Engineer: A glutamate sits on a strand of the target, beside a loop tryptophan, and faces a binder arginine. The target is a DUF1036 domain-containing protein from Arthrobacter, possibly just one domain: MEIRFRNNTASTASVAVMFYSPDGCAHDGQWGTRGWWVIGPGGTAHVLNTGNRYFCFYAETTDGTVWAGEFGPIYIYAGAFDSCLLIGSTAAIGKVGTRRVDTRGNDTIVNLNR

The starting design is a 78-residue minibinder: DLRIYDRFFDEIEPFATSEEGRAIVRELRRQNADQYARLSRLQQVALLWRLARALNRLLGGNPEQAAEAARIIRELEQ

Computed backbone of the complex, before any changes:
């Protein structure tokens, strides 16, 4: 399944994902963490391909809007990262909760509104 | 290439008044310089906003610090 994010806001958005990765993260919680996709106003990015019904995301805009939820938390970094759920580092700038998306087995567009 | 990045950190450093705070600033500055230099303008702006918010939180939430960081980032956005 292809996962895309559309930034329907007036500010630049940054997206991070938590995705099922049983082989890549076998010893570190079986979920991967990856960021950042930086998407200008009105833009769209192809963020993830996944065979799993669920994935999770965190997003923020430069003007301070946040999309978060109850899943994870995941470590985040100022710069790009490609890691596993249970791997932490002193380089992390924090931990954030993520929002679960049920793809229902379909290619999915997540719209970031407001 | 690193001029705005270095100015951002130079303006933030005086707000780190403990040894722990100074160590945080030094490490974040060191860790992100190479990536910043390789990013697009849009990505640089996003990275600096993440750094500004993290540093404000980690250094005690000083509104003057937040204002200085924002001023520098807005210059990059122009």
């Amino acid at each position: 399944m292809e996962i895309r994010f559309r930034n329907n806001t007036a500010s630049t958005a940054s997206v991070a994902v938590m995705f099922y990765s049983p082989d890549g993260c076998a010893h570190d919680g079986q979920w991967g963490t990856r960021g950042w996709w930086v998407i200008g106003p009105g833009g769209t990015a192809h963020v993830l391909n996944t065979g799993n019904r669920y994935f999770c995301f965190y997003a923020e805009t430069t003007d301070g809007t946040v999309w978060a939820g109850e899943f994870g938390p995941i470590y985040i970094y100022a710069g790009a990262f490609d890691s596993c759920l249970l791997i932490g580092s002193t380089a992390a700038i924090g931990k954030v909760g993520t929002r679960r998306v049920d793809t229902r087995g379909n290619d999915t567009i997540v719209n970031l509104n407001r | 290439d690193l001029r705005i990045y270095d100015r951002f950190f130079d303006e933030i450093e005086p707000f780190a008044t403990s040894e722990e705070g100074r160590a945080i600033v030094r490490e974040l500055r060191r860790q992100n310089a190479d990536q910043y230099a390789r990013l697009s303008r849009l990505q640089q702006v996003a990275l600096l906003w993440r750094l500004a918010r993290a540093l404000n939180r980690l250094l005690g939430g000083n509104p003057e610090q937040a204002a200085e960081a924002a001023r520098i980032i807005r210059e990059l956005e122009q």

Analyst: That glutamate is the target's E60, salt-bridged to the binder's R50. Binder helix 3 runs across the site, with helix 2 alongside. All structures and binding effects here come from computation, not experiment.

Engineer: Each step mutates the reference, the best binder so far. Take E27->R and L42->Q. On helix 2, E27 has no stable contact; on helix 3, L42 packs against the target's T12 and V38. Could these tighten the hold?

Analyst: Yes, a tighter hold is predicted, and this becomes the reference. R27 hydrogen-bonds to the target's T90 backbone, while Q42 keeps leucine's contacts. Arginine's reach may help, or a polar amide beside threonine, but the two effects can't be separated.

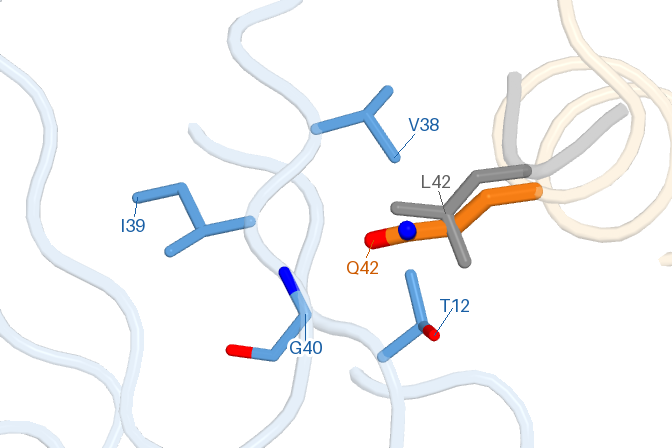
L42->Q beside the target's T12 and V38, with the old side chain gray, the new one orange and target residues blue. Here and below, any dashes link polar atoms that lie close in one sampled model; the description keeps to bonds found in a majority of the models.

Engineer: Would L28->V with R57->S bind any differently? L28 on helix 2 rests against the target's I93, and R57 on helix 3 hydrogen-bonds to that residue's backbone.

Analyst: Yes, far more weakly, by prediction. Neither replacement keeps a lasting contact, probably because both are too short to reach I93.

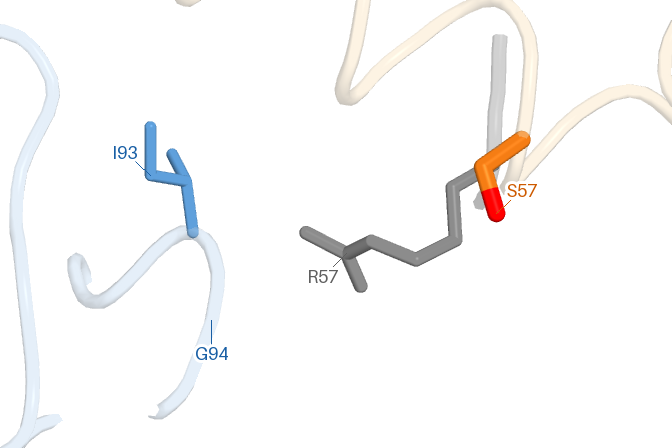
R57->S near the target's I93 and G94.

Engineer: Is binding enhanced by A23->Q with L47->M? A23 on helix 2 has no regular partner, and L47 on helix 3 lies against the target's A78.

Analyst: Yes, predicted binding is enhanced, and both mutations join the reference. Q23 stays off the target and M47 still meets A78. Flexible methionine might fit that loop better, though the contacts don't explain the gain.

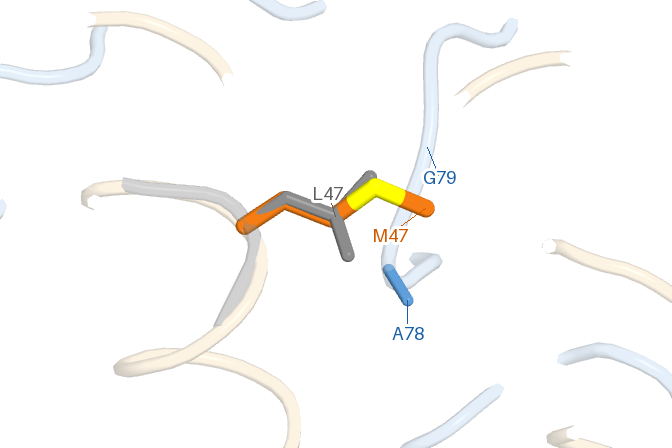
L47->M beside the target's A78 and G79.

Engineer: Q42 contacts the target's T12 and V38, and W49 on helix 3 covers its T62. True or false: Q42->L with W49->F outperforms the reference.

Analyst: False, it is expected to underperform badly. Both replacements keep those partners, but R50 loses the target's E60, while the binder's R53 takes up the salt bridge and drops its bond to the target's T61 backbone. The smaller ring may unsettle these arginines, though the restored leucine could also contribute.

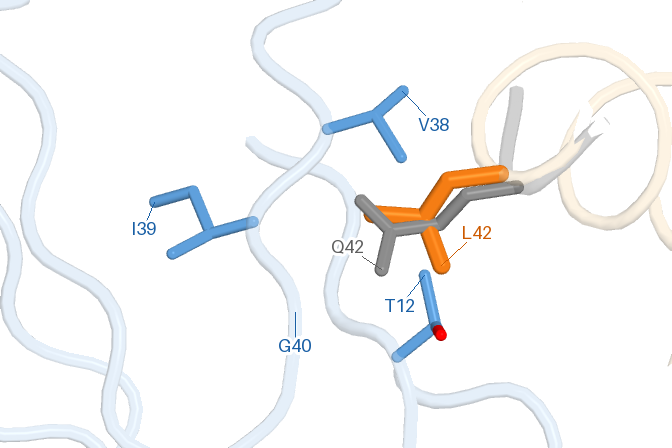
Q42->L beside the target's T12 and V38.

Engineer: Could V45->K with R50->N tighten the hold? V45 on helix 3 grazes the target's T62. Besides its salt bridge, R50 hydrogen-bonds to the target's S14 and A78 backbone and packs against W36, E60 and I93.

Analyst: No, the modelled hold is far looser, with no reliable placement for the binder. Short, neutral asparagine probably cannot span arginine's partners, although K45 may share the blame.

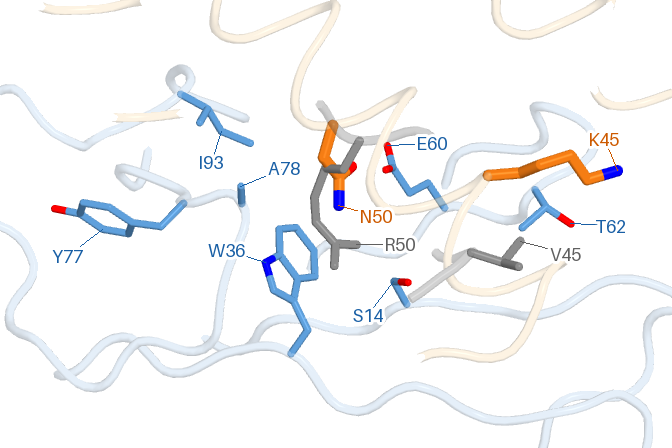
R50->N and V45->K near the target's S14, W36, E60 and T62.

Engineer: On helix 3, A46 sits against the target's V38, and R53 hydrogen-bonds to its T61 and T62 backbone. Would A46->V with R53->F bind differently?

Analyst: Yes, much more weakly in the prediction. V46 still meets V38, and F53 lies on the target's T62 and G64, but its ring cannot donate those hydrogen bonds. Q42 also loses its packing, and the binder's Q35 stops packing against the target's A80, so extra bulk may be shifting the binder.

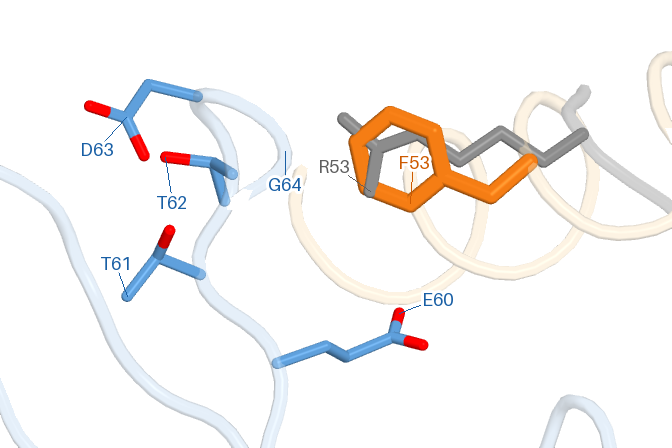
R53->F near the target's T61, T62 and G64.

Engineer: Is binding enhanced by W49->Y alone, where tryptophan covers the target's T62?

Analyst: No, computed binding is diminished. Y49 still contacts T62, and R53 gains a salt bridge to the target's E60, as it does in the F49 variant. Tryptophan's broader ring probably covers this spot better than either substitute.

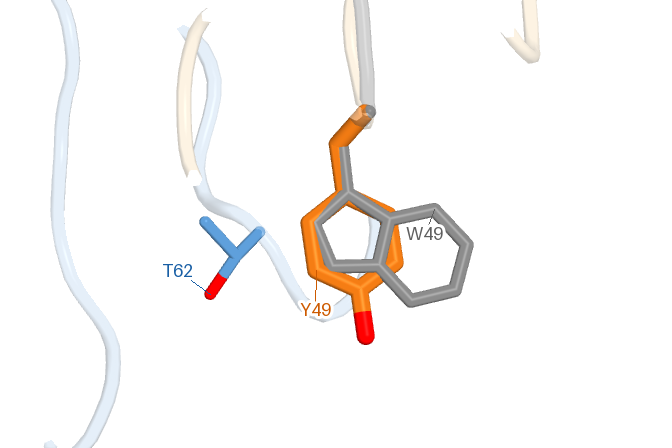
W49->Y beside the target's T62.

Engineer: R27 packs against the target's T90 and bonds to its backbone, while L51 on helix 3 meets its A78. True or false: R27->W with L51->V outperforms the reference.

Analyst: False, it is predicted to fall far short. W27 moves onto the target's A91, which the binder's Q31 no longer contacts, and V51 only skims A78. Losing the hydrogen bond and shortening the leucine could both cost something.

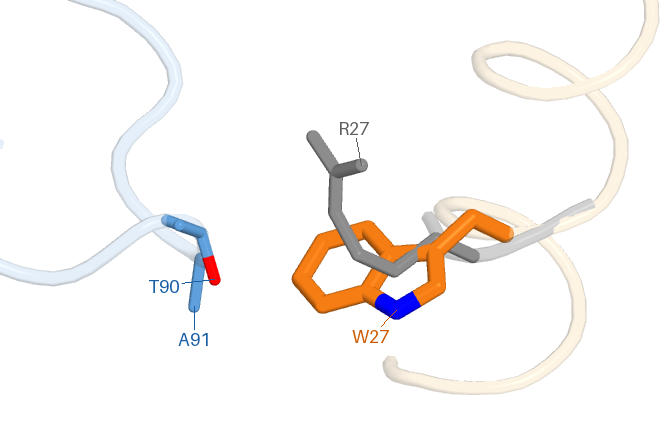
R27->W near the target's T90 and A91.

Engineer: N56 on helix 3 has no consistent target contact. Could N56->Y give a tighter hold?

Analyst: Yes, the predicted hold is tighter, and Y56 enters the reference. It makes no stable contact either, so the interface offers no explanation. Tyrosine suits a helix better than asparagine and might steady the binder.

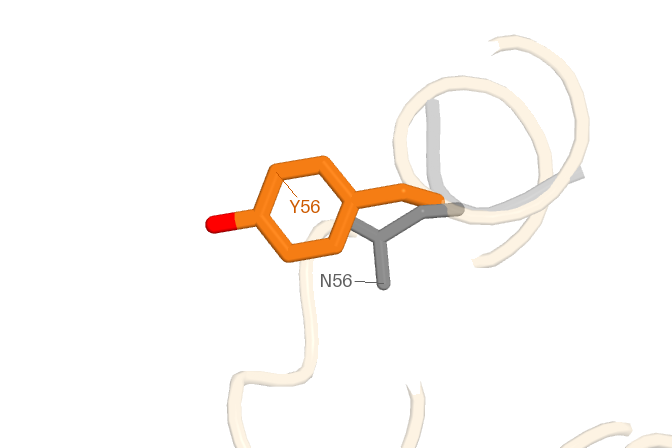
N56->Y, with no target residue near enough to draw.

Engineer: Q35 on helix 2 packs against the target's G79 and hydrogen-bonds to its A80 backbone; Q42 contacts its T12 and V38. Would Q35->V with Q42->S bind differently?

Analyst: Yes, modelled binding is far weaker. V35 just brushes G79, S42 hardly reaches V38, and the salt bridge with the target's E60 passes from R50 to R53. Glutamine's length or amide seems useful at one or both positions.

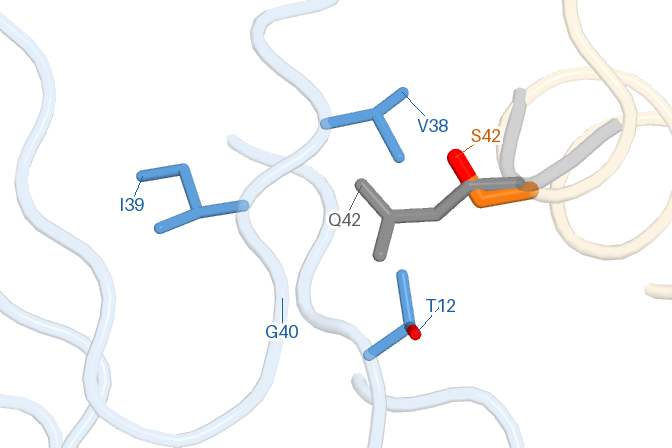
Q42->S near the target's T12 and V38.

Engineer: L28 now only grazes the target's A91 and I93. Is binding enhanced by L28->M?

Analyst: No, it is essentially unaltered in the prediction, so the reference keeps leucine. M28 does pack against I93, but one sizeable hydrophobic side chain apparently serves about as well as the other.

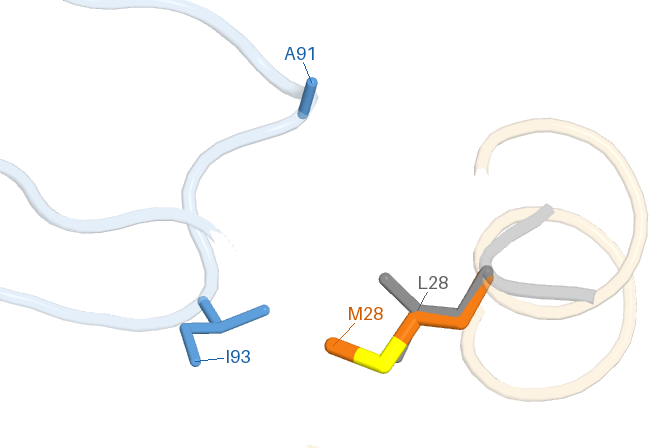
L28->M near the target's A91 and I93.

Engineer: A46 lies against the target's V38, and L51 against its A78. True or false: A46->L with L51->Y outperforms the reference.

Analyst: False, it is expected to do far worse, and no trustworthy complex emerges. Both side chains grow, so crowding is plausible. That would fit the V46 variant too, though neither position is changed alone.

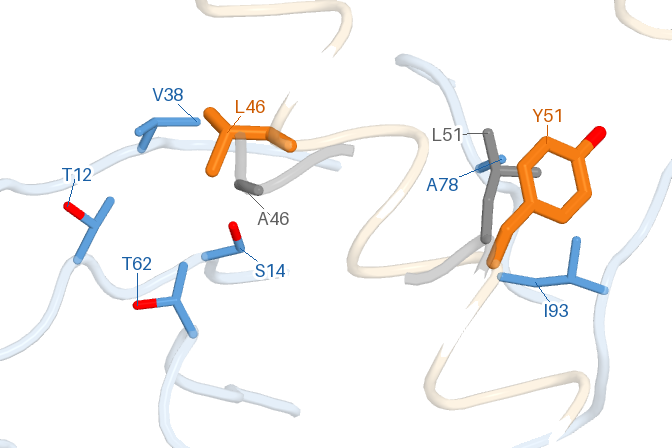
A46->L and L51->Y near the target's V38 and A78.

Engineer: Could R27->W with R57->A tighten the hold? R27 now just skims the target's T90, and R57 bonds to its I93 backbone.

Analyst: No, a looser hold is predicted. W27 only brushes the target's T90 and A91, Q31 again loses A91, and A57 has no lasting contact. Tryptophan may displace Q31, and alanine cannot replace arginine's hydrogen bond.

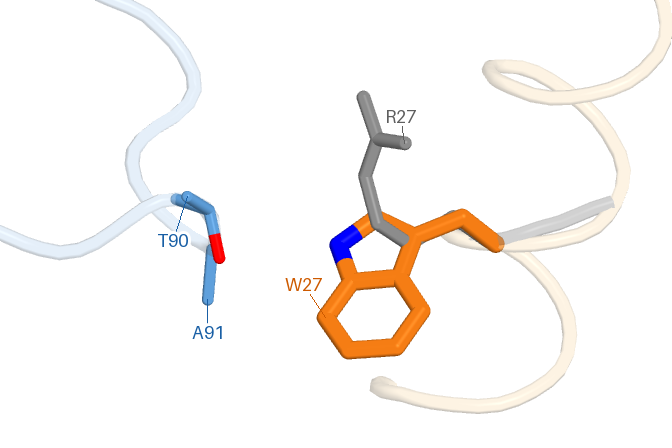
R27->W beside the target's T90 and A91.

Engineer: Would R50->K with E77->F bind differently? R50 engages the target's S14, W36, E60 and A78, while the binder's E77, on helix 4, grazes the target's T62.

Analyst: Yes, far more weakly, as modelled. K50 still bonds to S14 and packs against the others, but loses the A78 backbone bond and cedes the salt bridge to R53. F77 finds no steady partner. Positive charge alone may not replace arginine's broad guanidinium group, though F77 clouds the comparison.

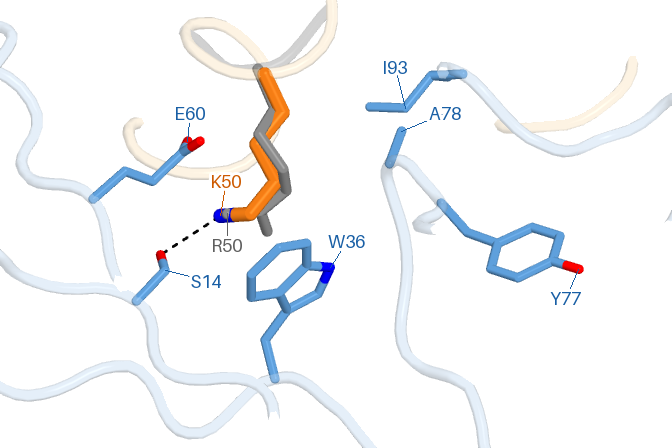
R50->K among the target's S14, W36, E60 and A78.

Engineer: Is binding enhanced by R50->L with R57->Y? These arginines supply the salt bridge to the target's E60 and the bond to its I93 backbone.

Analyst: No, predicted binding is greatly diminished, and the binder's position becomes uncertain. Leucine offers E60 neither charge nor hydrogen bonds, and tyrosine may not reproduce R57's bond.

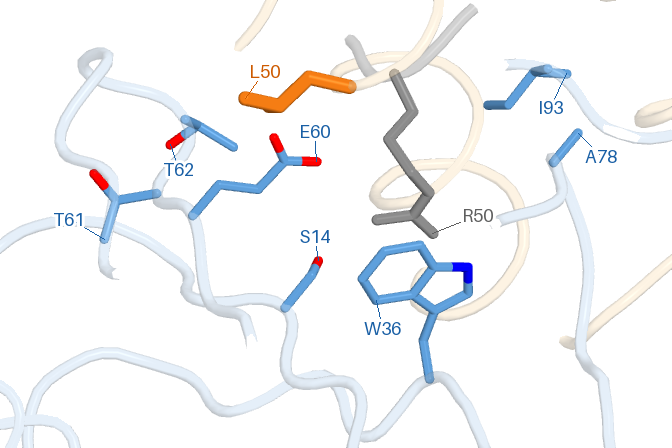
R50->L near the target's S14, W36 and E60.

Engineer: N32 on helix 2 lightly touches the target's A78 and G79, and R50 pairs with its E60. True or false: N32->K with R50->L outperforms the reference.

Analyst: False, it is computed to trail far behind, without a dependable binding arrangement. A lysine added elsewhere does not appear to make up for the missing arginine.

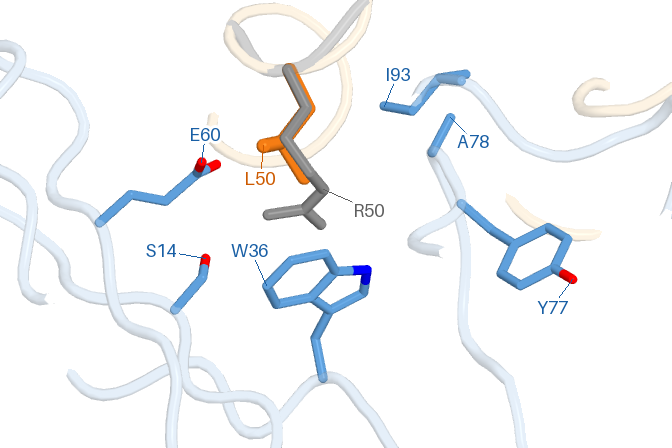
R50->L near the target's W36 and E60, with the variant laid onto the earlier design's pose.

Engineer: Could Q35->A with R50->S give a tighter hold? Q35 bonds to the target's A80 backbone, and R50 to its S14, E60 and A78.

Analyst: No, the expected hold is much looser, and the binder cannot be placed with confidence. Alanine has no hydrogen-bonding side chain, and serine is probably too short to substitute for arginine.

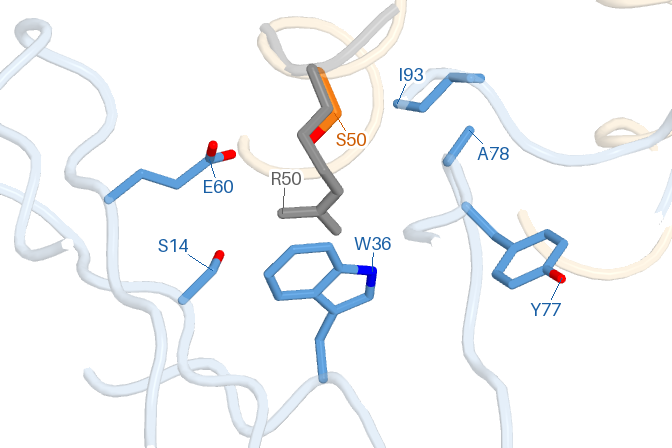
R50->S near the target's S14, E60 and A78, with the variant laid onto the earlier design's pose.

Engineer: Would Q42->N with R50->N bind differently? Q42 lies against the target's T12 and V38, and R50 against its W36 and E60.

Analyst: Yes, far weaker binding is predicted, with no convincing complex. Both side chains shorten and a positive charge goes, so polarity alone seems insufficient.

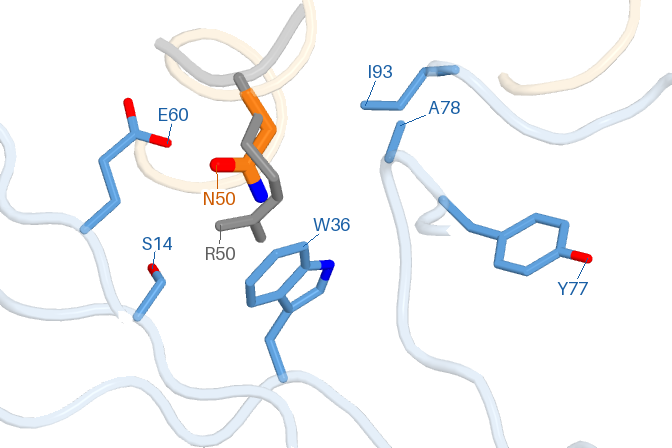
R50->N near the target's S14, W36 and E60.

Engineer: Which design is best overall?

Analyst: The reference from the N56->Y step, which also carries A23->Q, E27->R, L42->Q and L47->M. It has a confidently modelled interface and far better predicted binding than the start. Its sequence is: DLRIYDRFFDEIEPFATSEEGRQIVRRLRRQNADQYARLSRQQQVAMLWRLARALYRLLGGNPEQAAEAARIIRELEQ

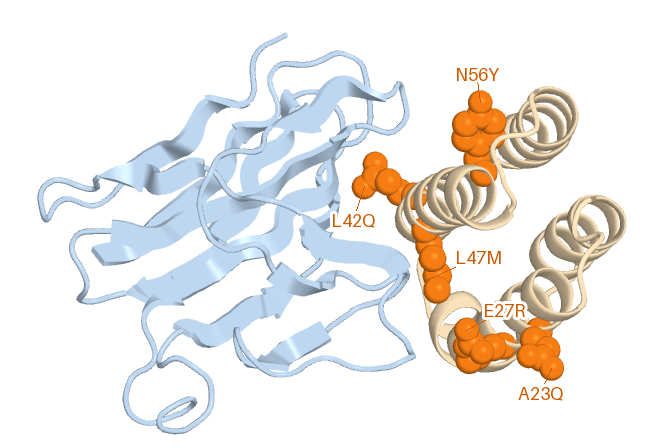
The final complex, with the target pale blue, the binder pale orange and side chains that differ from the start as orange spheres.

Engineer: What does this target want from a binder?

Analyst: The predictions favor arginine at binder position 50, linking the target's S14, W36, E60 and A78. Every variant lacking it fares far worse, though each carries another mutation. They also favor long hydrogen-bond donors toward the target's backbone: R53 for T61 and T62, R57 for I93, and Q35 for A80.

For packing, they favor tryptophan at 49 over the target's T62, glutamine at 42 and a small alanine at 46 against its V38, and methionine at 47 and leucine at 51 against its A78. Binder position 28 accepts leucine or methionine. R27 and Q23 arrive in favorable pairs, and Y56 helps without a stable contact.

The predictions argue against smaller rings at 49 and, from paired mutations only, against shortening the hydrogen-bond donors, adding bulk at 46 or placing tryptophan at 27.